The surface this binder covers is built mostly from helices, with a few loops between them. It offers exposed tryptophans and patches of aliphatic side chains, bordered by arginines, lysines and some acidic residues. It belongs to a Sel1 repeat family protein from Sphingomonas, and the sequence shown may be one domain of that protein.

Target sequence: METRERAEAALAIFDADPEAALRTFLDLAESGMPWAMEAVAGYYERGTVVAADFGQAQDQYRRAIEAGSWAATIGYAKLLARHGHFDTCDTLLRDCAEQDFVPACFWLAWYRLKRSRSAATCREVRPLLERAADAGHPAAGIVLARLKLLGKFGFREIPAGLRQLSRAMDRSRADASGRHIALEGRIPAAG

The starting design, a minibinder of 64 residues: ESPELSSEEIIEGILFLLKNFSGDDVNPPPEVEEVNEAFFAALDDSPLRVARFRRALPRYKASR

The predicted pose of the binder on its target:
Amino acid sequence: METRERAEAALAIFDADPEAALRTFLDLAESGMPWAMEAVAGYYERGTVVAADFGQAQDQYRRAIEAGSWAATIGYAKLLARHGHFDTCDTLLRDCAEQDFVPACFWLAWYRLKRSRSAATCREVRPLLERAADAGHPAAGIVLARLKLLGKFGFREIPAGLRQLSRAMDRSRADASGRHIALEGRIPAAG
Amino acid sequence: ESPELSSEEIIEGILFLLKNFSGDDVNPPPEVEEVNEAFFAALDDSPLRVARFRRALPRYKASR
């Protein structure tokens, strides 16, 4: 059975039998499959089947990143943020955003906004959200529009926020295949 | 089940975000954070991340 098919089968039974799913994810992770390492990290973070262990969760994300997974970098940043390691999270995402990884632009902005919604922070993250929105990231445009509607850039931008929101909703409704939502800078199909 | 979010799922995630994102530094309930972050992650079209979003949103709705 192909590794992707095995992983999807394990995910399909996760709710009913998380221990069986974990055994499959562990085997796939040992064979080098990065998103199986991410799945195993989730078990260690939550303490599902295994005792919660932040260090083991970090190790699994690091393994996935070393195996070449850009998506695992986002997962690791999210783990760090959930556990209060905001400076490390910020550094990791900034490095990825500098390499034009669009999802990192969005998540960097999001985690900065979680720490502060001051006008200064909103101005700081605006170019990140604009870059991600221009690349087609649907949440980036919505978050940016929401900040405009909340007056974070002054009352004169509130009507622009409403127009931006309307356009984002119209684009999502028009996309029958979801292709308009596809993110520039997702890991290229190199593999 | 599709490995990609449908247009309807994307719209639902956006509407959830609009409803549950405030302008203040607040600590939203963990389940709200889970839905928002799972939605954002699912936009990478990973089956794991899409499945997480599909589980998180109904769980939140059932808890209301």
């Amino acid at each position: 059975m192909e590794t992707r098919e095995r992983a999807e089968a394990a995910l399909a039974i996760f709710d009913a039998d998380p221990e069986a799913a974990l055994r499959t994810f562990l085997d796939l992770a040992e064979s080098g499959m990065p998103w199986a390492m991410e799945a195993v990290a989730g078990y260690y973070e939550r303490g599902t089947v295994v005792a919660a262990d932040f260090g083991q969760a970090q190790d699994q994300y690091r393994r996935a990143i070393e195996a070449g997974s850009w998506a695992a970098t986002i997962g690791y940043a999210k783990l760090l943020a959930r556990h209060g390691h905001f400076d490390t999270c910020d550094t990791l995402l900034r490095d990825c955003a500098e390499q034009d990884f669009v999802p990192a632009c969005f998540w960097l902005a999001w985690y900065r906004l979680k720490r502060s919604r001051s006008a200064a922070t909103c101005r700081e993250v605006r170019p990140l959200l604009e870059r991600a929105a221009d690349a087609g990231h649907p949440a980036a445009g919505i978050v940016l529009a929401r900040l405009k509607l909340l007056g974070k850039f002054g009352f004169r931008e509130i009507p622009a926020g409403l127009r931006q929101l309307s356009r984002a909703m119209d684009r999502s409704r028009a996309d029958a295949s979801g292709r308009h939502i596809a993110l520039e800078g997702r890991i290229p199909a190199a593999g | 089940e599709s490995p990609e979010l449908s247009s309807e799922e994307i719209i639902e995630g956006i509407l959830f975000l609009l409803k549950n994102f405030s302008g203040d530094d607040v600590n939203p309930p963990p389940e709200v954070e889970e839905v928002n972050e799972a939605f954002f992650a699912a936009l990478d079209d990973s089956p794991l991340r899409v499945a997480r979003f599909r589980r998180a949103l109904p769980r939140y709705k059932a808890s209301r």

All structures and binding outcomes described here come from computational prediction, and none has been measured.

At the start, the binder's first helix lays nonpolar side chains against target Ile142, Leu165 and Met169, and the following loop sets Phe21 among target Trp110, Arg146 and their neighbours. The second helix covers target Trp107 and Trp110, while the third reaches target Leu11, Asp15 and Trp35. Each design is compared with the baseline, meaning the best design so far.

What happens when Ser22Asn, in the loop after the first helix, is paired with Asp44Glu in the second helix? The result is a far better predicted binder and becomes the baseline. Asp44 only grazes the target, whereas Glu44, longer by a methylene group, rests against target Trp107 and His137 and hydrogen bonds to both. Asn22 keeps the backbone hydrogen bond to target Arg117 and adds a bond to Arg146. The binder also shifts, and its Arg49 loses a salt bridge to target Glu38. Glutamate's reach is a plausible source of the gain, though this pair cannot separate the edits.

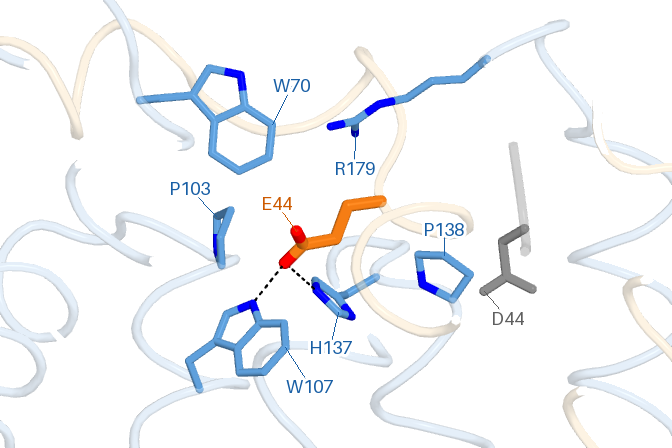
Asp44Glu near target Trp107 and His137, with the old binder laid onto the new pose, the old side chain gray, the new one orange and target residues blue. These views use one predicted model apiece and draw its polar contacts as dashes; the text counts only contacts that most of the models share.

How does the binder respond to Pro3Ser near its amino terminus and Glu37Trp in the second helix? It becomes a poorer predicted binder, so neither edit is kept. Position 3 makes no lasting contact either way. Glu37 hydrogen bonds to target Trp110 and forms a salt bridge with Lys114, while Trp37 lies against target Ile74, Lys78 and Trp107 in a shifted pose. Accommodating the bulky ring may disturb the fit, although losing the proline could also matter.

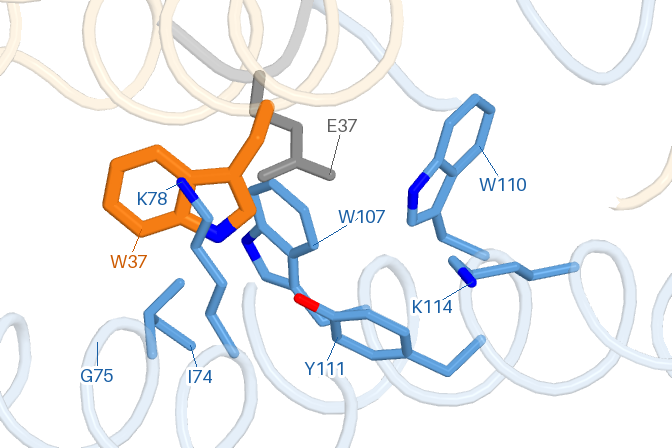
Glu37Trp among target Ile74, Lys78, Trp107, Trp110 and Lys114.

What comes of Phe53Trp and Arg59Leu, both in the third helix? Predicted binding is about the same, and the baseline stays. Neither position holds a steady contact with the target before or after, which probably explains the indifference even though the pose moves.

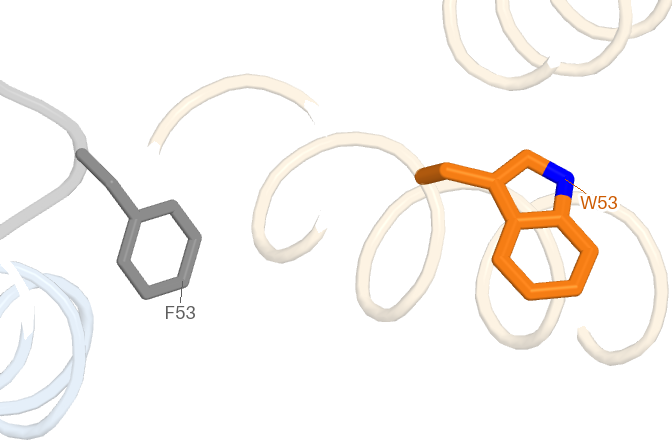
Phe53Trp, with the old binder laid onto the new pose and no target residue near enough to draw.

What if the first helix takes Glu12Arg and Leu18Glu? This design is a far poorer predicted binder and is set aside. In the baseline, Glu12 has no stable partner on the target, but Leu18 nestles against target Arg146 and Leu165. The edited binder cannot be placed reliably, so its contacts are unknown. A likely cost is putting a carboxylate, which prefers water, where leucine covers a nonpolar patch. The charge reversal at position 12 may contribute too.

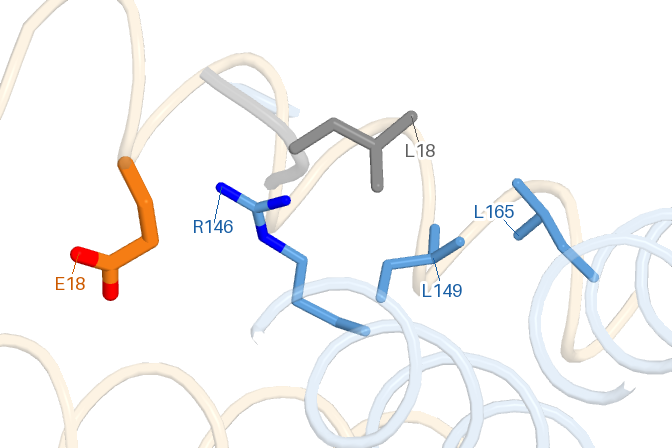
Leu18Glu beside target Arg146, Leu149 and Leu165, with the variant laid onto the earlier design's pose.

Where do Asn22Ser, which restores the original serine, and Asp45Gly, in the loop after the second helix, lead? They give a better predicted binder, and both carry forward. Ser22 gives up the hydrogen bond to target Arg146 but retains the backbone bond to Arg117, so asparagine appears dispensable. Asp45 only brushes target Ala176 and Ser177, and Gly45 has no steady contact. The pose shifts, bringing binder Ile14 against target Leu165. Glycine's backbone freedom might help the helices settle, but neither edit is tested alone.

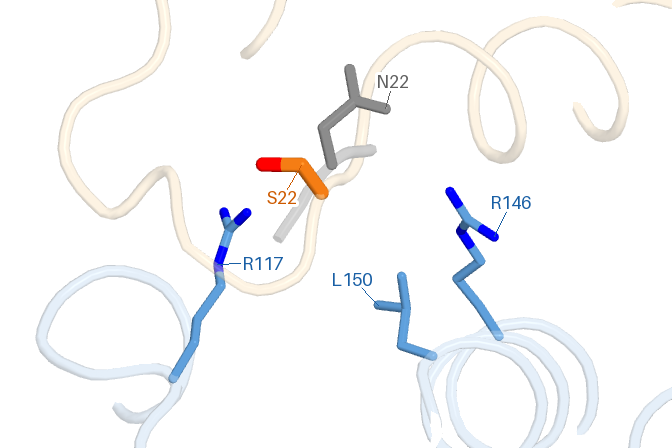
Asn22Ser with target Arg117, Arg146 and Leu150.

How do Asn36Val and Glu44Asn fare together in the second helix? They make a far poorer predicted binder and are dropped. In the baseline, Asn36 leans on target Trp110 and Glu44 hydrogen bonds to target Trp107 and His137. No trustworthy pose emerges after the edits. Asparagine is shorter than glutamate and uncharged, so it may fail to hold those partners, though the branched valine at position 36 could share the blame.

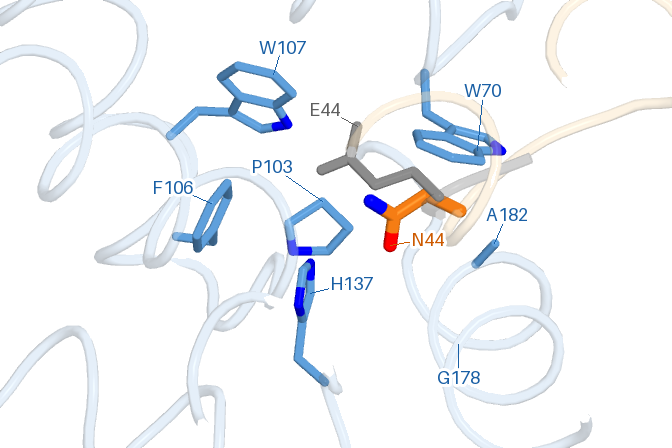
Glu44Asn near target Pro103, Phe106, Trp107 and His137.

What is the effect of the loop edits Asp25Tyr and Ser46Asp? The design is a poorer predicted binder, leaving the baseline in place. Asp25 makes a backbone hydrogen bond to target Arg117, which Tyr25 scarcely reaches. Asp46 gains only a glancing touch on target Leu183, where serine has no steady contact. Binder Ile14 and Pro47 also lose their packing on target Leu165 and Glu8, respectively. An acidic residue may suit the neighbourhood of Arg117 better than an aromatic one, but either edit could be responsible.

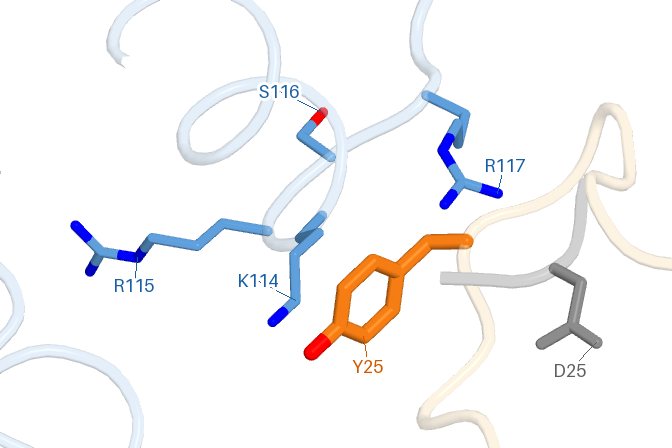
Asp25Tyr alongside target Lys114, Arg115, Ser116 and Arg117.

What does Leu17Phe do on its own in the first helix? It yields a better predicted binder and joins the baseline. Leu17 makes only marginal contact with target Ile142 and Arg146, whereas Phe17 presses against both, along with Trp110 and Val143. The larger, flat ring appears to fill a mostly nonpolar space that leucine leaves open. Elsewhere, binder Ile11 gains contact with target Met169, while binder Ile14 and Pro47 part from target Leu165 and Glu8, suggesting that those last contacts are not essential.

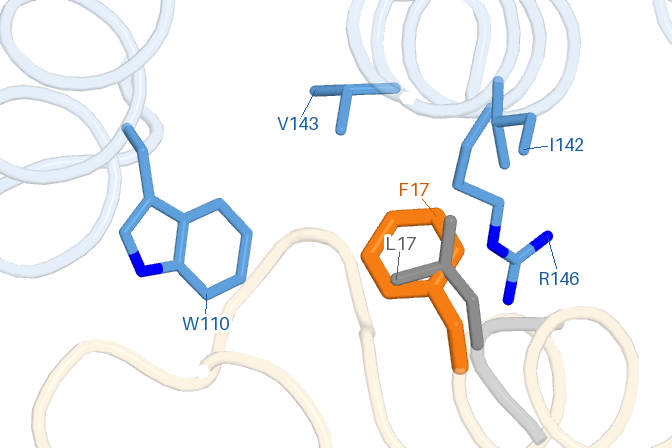
Leu17Phe among target Trp110, Ile142, Val143 and Arg146.

And an aromatic ring in the second helix, through Glu44Trp? This is a poorer predicted binder, so glutamate stays. Trp44 spreads over target Val102, Pro103, Gly136, His137 and Pro138, but forfeits the hydrogen bonds to Trp107 and His137. Because the edit stands alone, the loss traces to this position. The site seems to value a well placed hydrogen bond acceptor above broad packing.

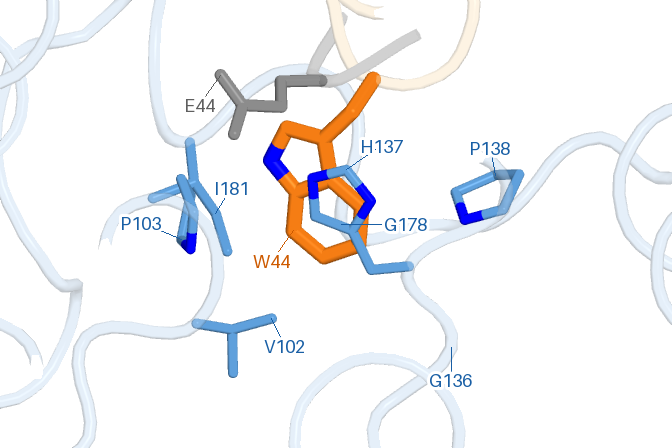
Glu44Trp with target Val102, Pro103, Gly136, His137 and Pro138.

How does Pro58Arg, late in the third helix, affect the design? It produces a better predicted binder and is carried forward. Pro58 has no lasting contact, while Arg58 forms a salt bridge with target Asp15. Binder Val26 and Asn27 also gain hydrogen bonds to target Arg117, although binder Asn36 leaves target Trp110 and binder Arg49 loses its pairing with target Glu38. The new charge pair is a reasonable explanation, and removing proline, which cannot donate a backbone hydrogen bond, may also steady the helix.

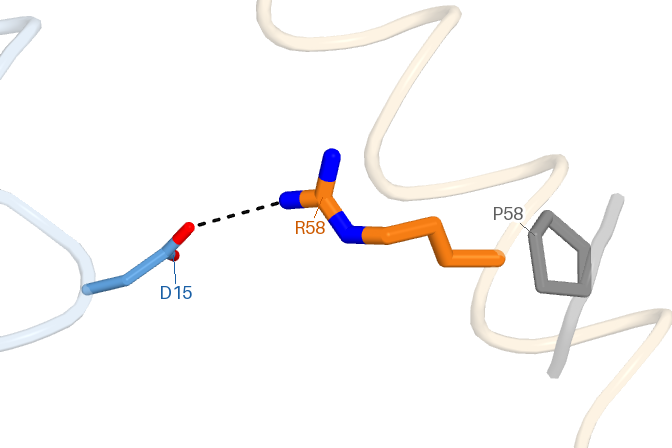
Pro58Arg and target Asp15.

What follows from Ser7Thr, early in the first helix? The design is about as good a predicted binder as the baseline, which is retained. Ser7 hydrogen bonds to the backbone of target Ser172, whereas Thr7, with its extra methyl group, rests on target Arg173. The exchange appears roughly even.

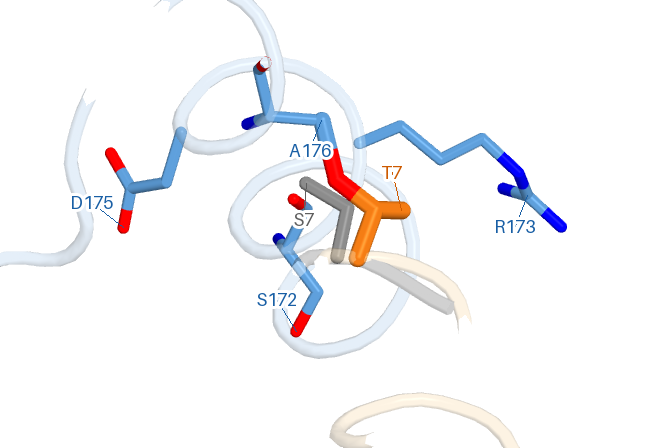
Ser7Thr near target Ser172, Arg173, Asp175 and Ala176.

What if Ile11Arg brings a charge into the same helix? Predicted binding hardly moves, and isoleucine remains. Both side chains lie against target Met169. Arginine's long hydrocarbon stem can probably stand in for isoleucine while its charged tip stays in water.

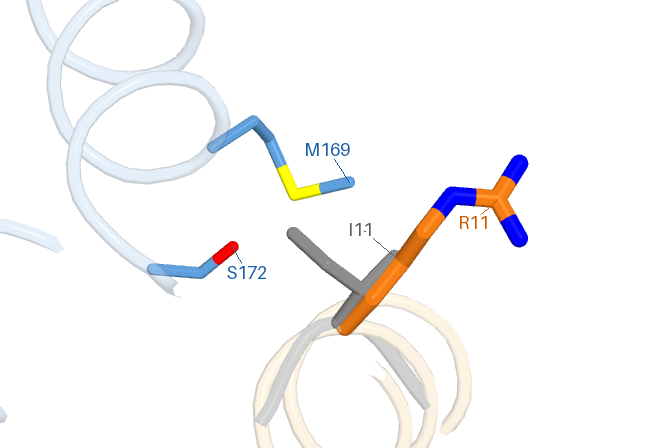
Ile11Arg beside target Met169 and Ser172.

How does the third helix take Arg49Ala? The result is neither a better nor a poorer predicted binder, and the edit is not adopted. Arg49 touches target Ala71 and hydrogen bonds to its backbone, and alanine does neither. Binder Leu48 gains packing on target Leu11, while binder residues 24 to 26 trade hydrogen bonds with target Arg117 for packing by Val26. Either these changes compensate or the arginine contributes little.

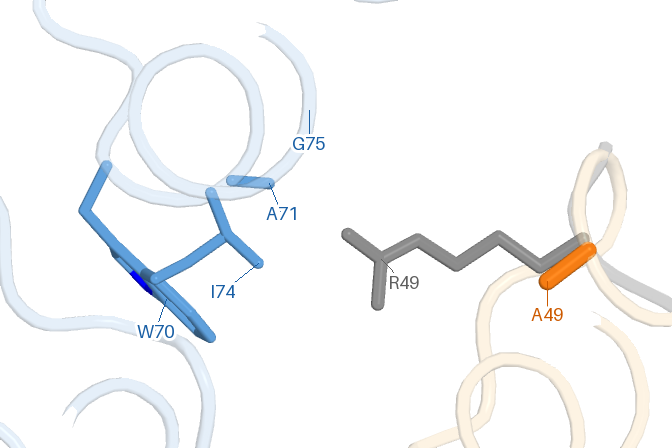
Arg49Ala with target Trp70, Ala71, Ile74 and Gly75.

What does Glu37Val mean for the second helix? It gives a comparable predicted binder, and the baseline holds. Glu37 hydrogen bonds to target Trp110 and Tyr111 and pairs with Lys114, whereas Val37 simply sits against target Lys78 and Trp107. Binder Glu33 and Asn36 gain packing on target Lys114 and Trp110, and some loop bonds to target Arg117 disappear. Since glutamate's polar contacts can go without an evident cost, the earlier setback with Glu37Trp more likely reflects bulk or its companion edit.

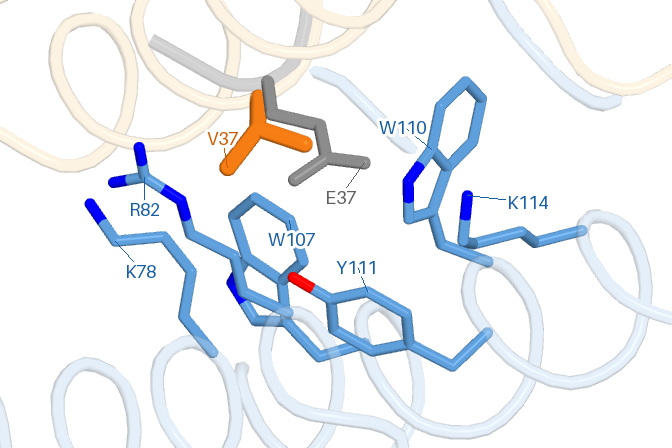
Glu37Val among target Lys78, Trp107, Trp110, Tyr111 and Lys114.

Where does Ile10Gln, in the first helix, leave the design? It is level with the baseline as a predicted binder and is not kept. Gln10 preserves isoleucine's contact with target Ser172 and adds a hydrogen bond to it, while binder Ser7 engages target Arg173. The added bonds may merely replace bonds to water.

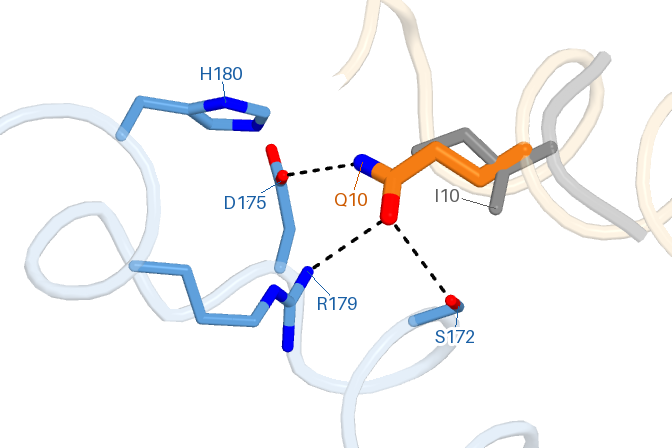
Ile10Gln near target Ser172, Asp175, Arg179 and His180.

What about Arg49Gln, a neutral polar residue in the third helix? Predicted binding is essentially unchanged, so arginine stays. Gln49 loses the contacts with target Ala71 and only skims Lys78, while packing on target Trp107 passes from binder Glu44 to Ala41. Together with the alanine design, this suggests that position 49 is permissive.

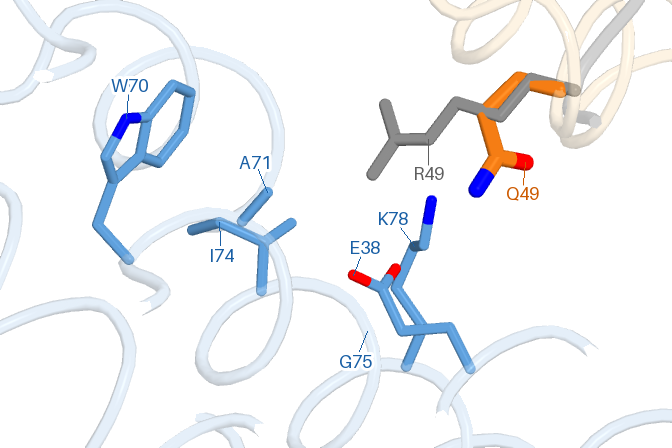
Arg49Gln with target Glu38, Trp70, Ala71 and Lys78.

How do Ile11Gln in the first helix and Arg52Asn in the third work together? They make a similar predicted binder, and the baseline is unaltered. Gln11 lies on target Met169 as isoleucine does, while Asn52 lacks arginine's hydrogen bond to the backbone of target Glu38. Both edits seem tolerated, although opposing effects could cancel.

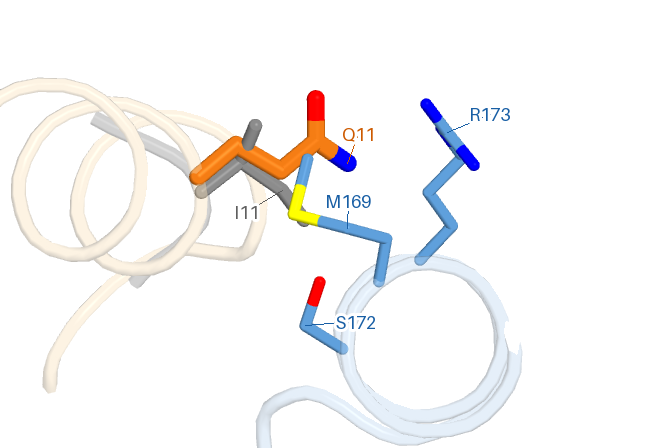
Ile11Gln beside target Met169, Ser172 and Arg173.

The best design overall carries Leu17Phe, Asp44Glu, Asp45Gly and Pro58Arg, with serine back at position 22. It is a far better predicted binder than the start, and its interface is modelled with confidence.

Its sequence: ESPELSSEEIIEGILFFLKNFSGDDVNPPPEVEEVNEAFFAALEGSPLRVARFRRALRRYKASR

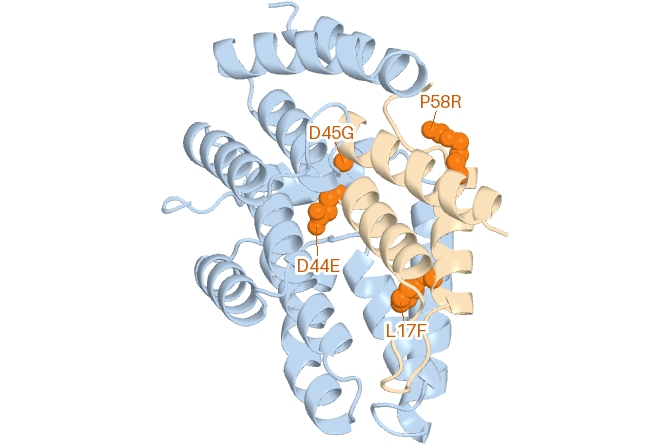
The whole final complex, with the target pale blue, the binder pale orange and the side chains that differ from the start as orange spheres.

Against this target, the predictions favor a nonpolar core with carefully placed polar groups around it. Binder position 17 prefers phenylalanine to leucine against target Trp110, Ile142, Val143 and Arg146. Binder Ile14, Leu18, Phe21, Phe40, Leu43 and Leu48 supply further modelled packing, although of these only Leu18 is varied. Position 44 does best with glutamate, which reaches target Trp107 and His137, and position 58 benefits from arginine facing target Asp15. Glycine at 45 and a loop that hydrogen bonds to target Arg117 belong to the favored design, with less certain individual roles.

The predictions argue against tryptophan at binder position 44. From paired edits, they also caution against a shorter side chain there, an acid at 18, tyrosine at 25 and a bulky ring at 37, where valine is accepted. Positions 7, 10, 11, 49, 52, 53 and 59 tolerate the replacements tried, with little change in predicted binding.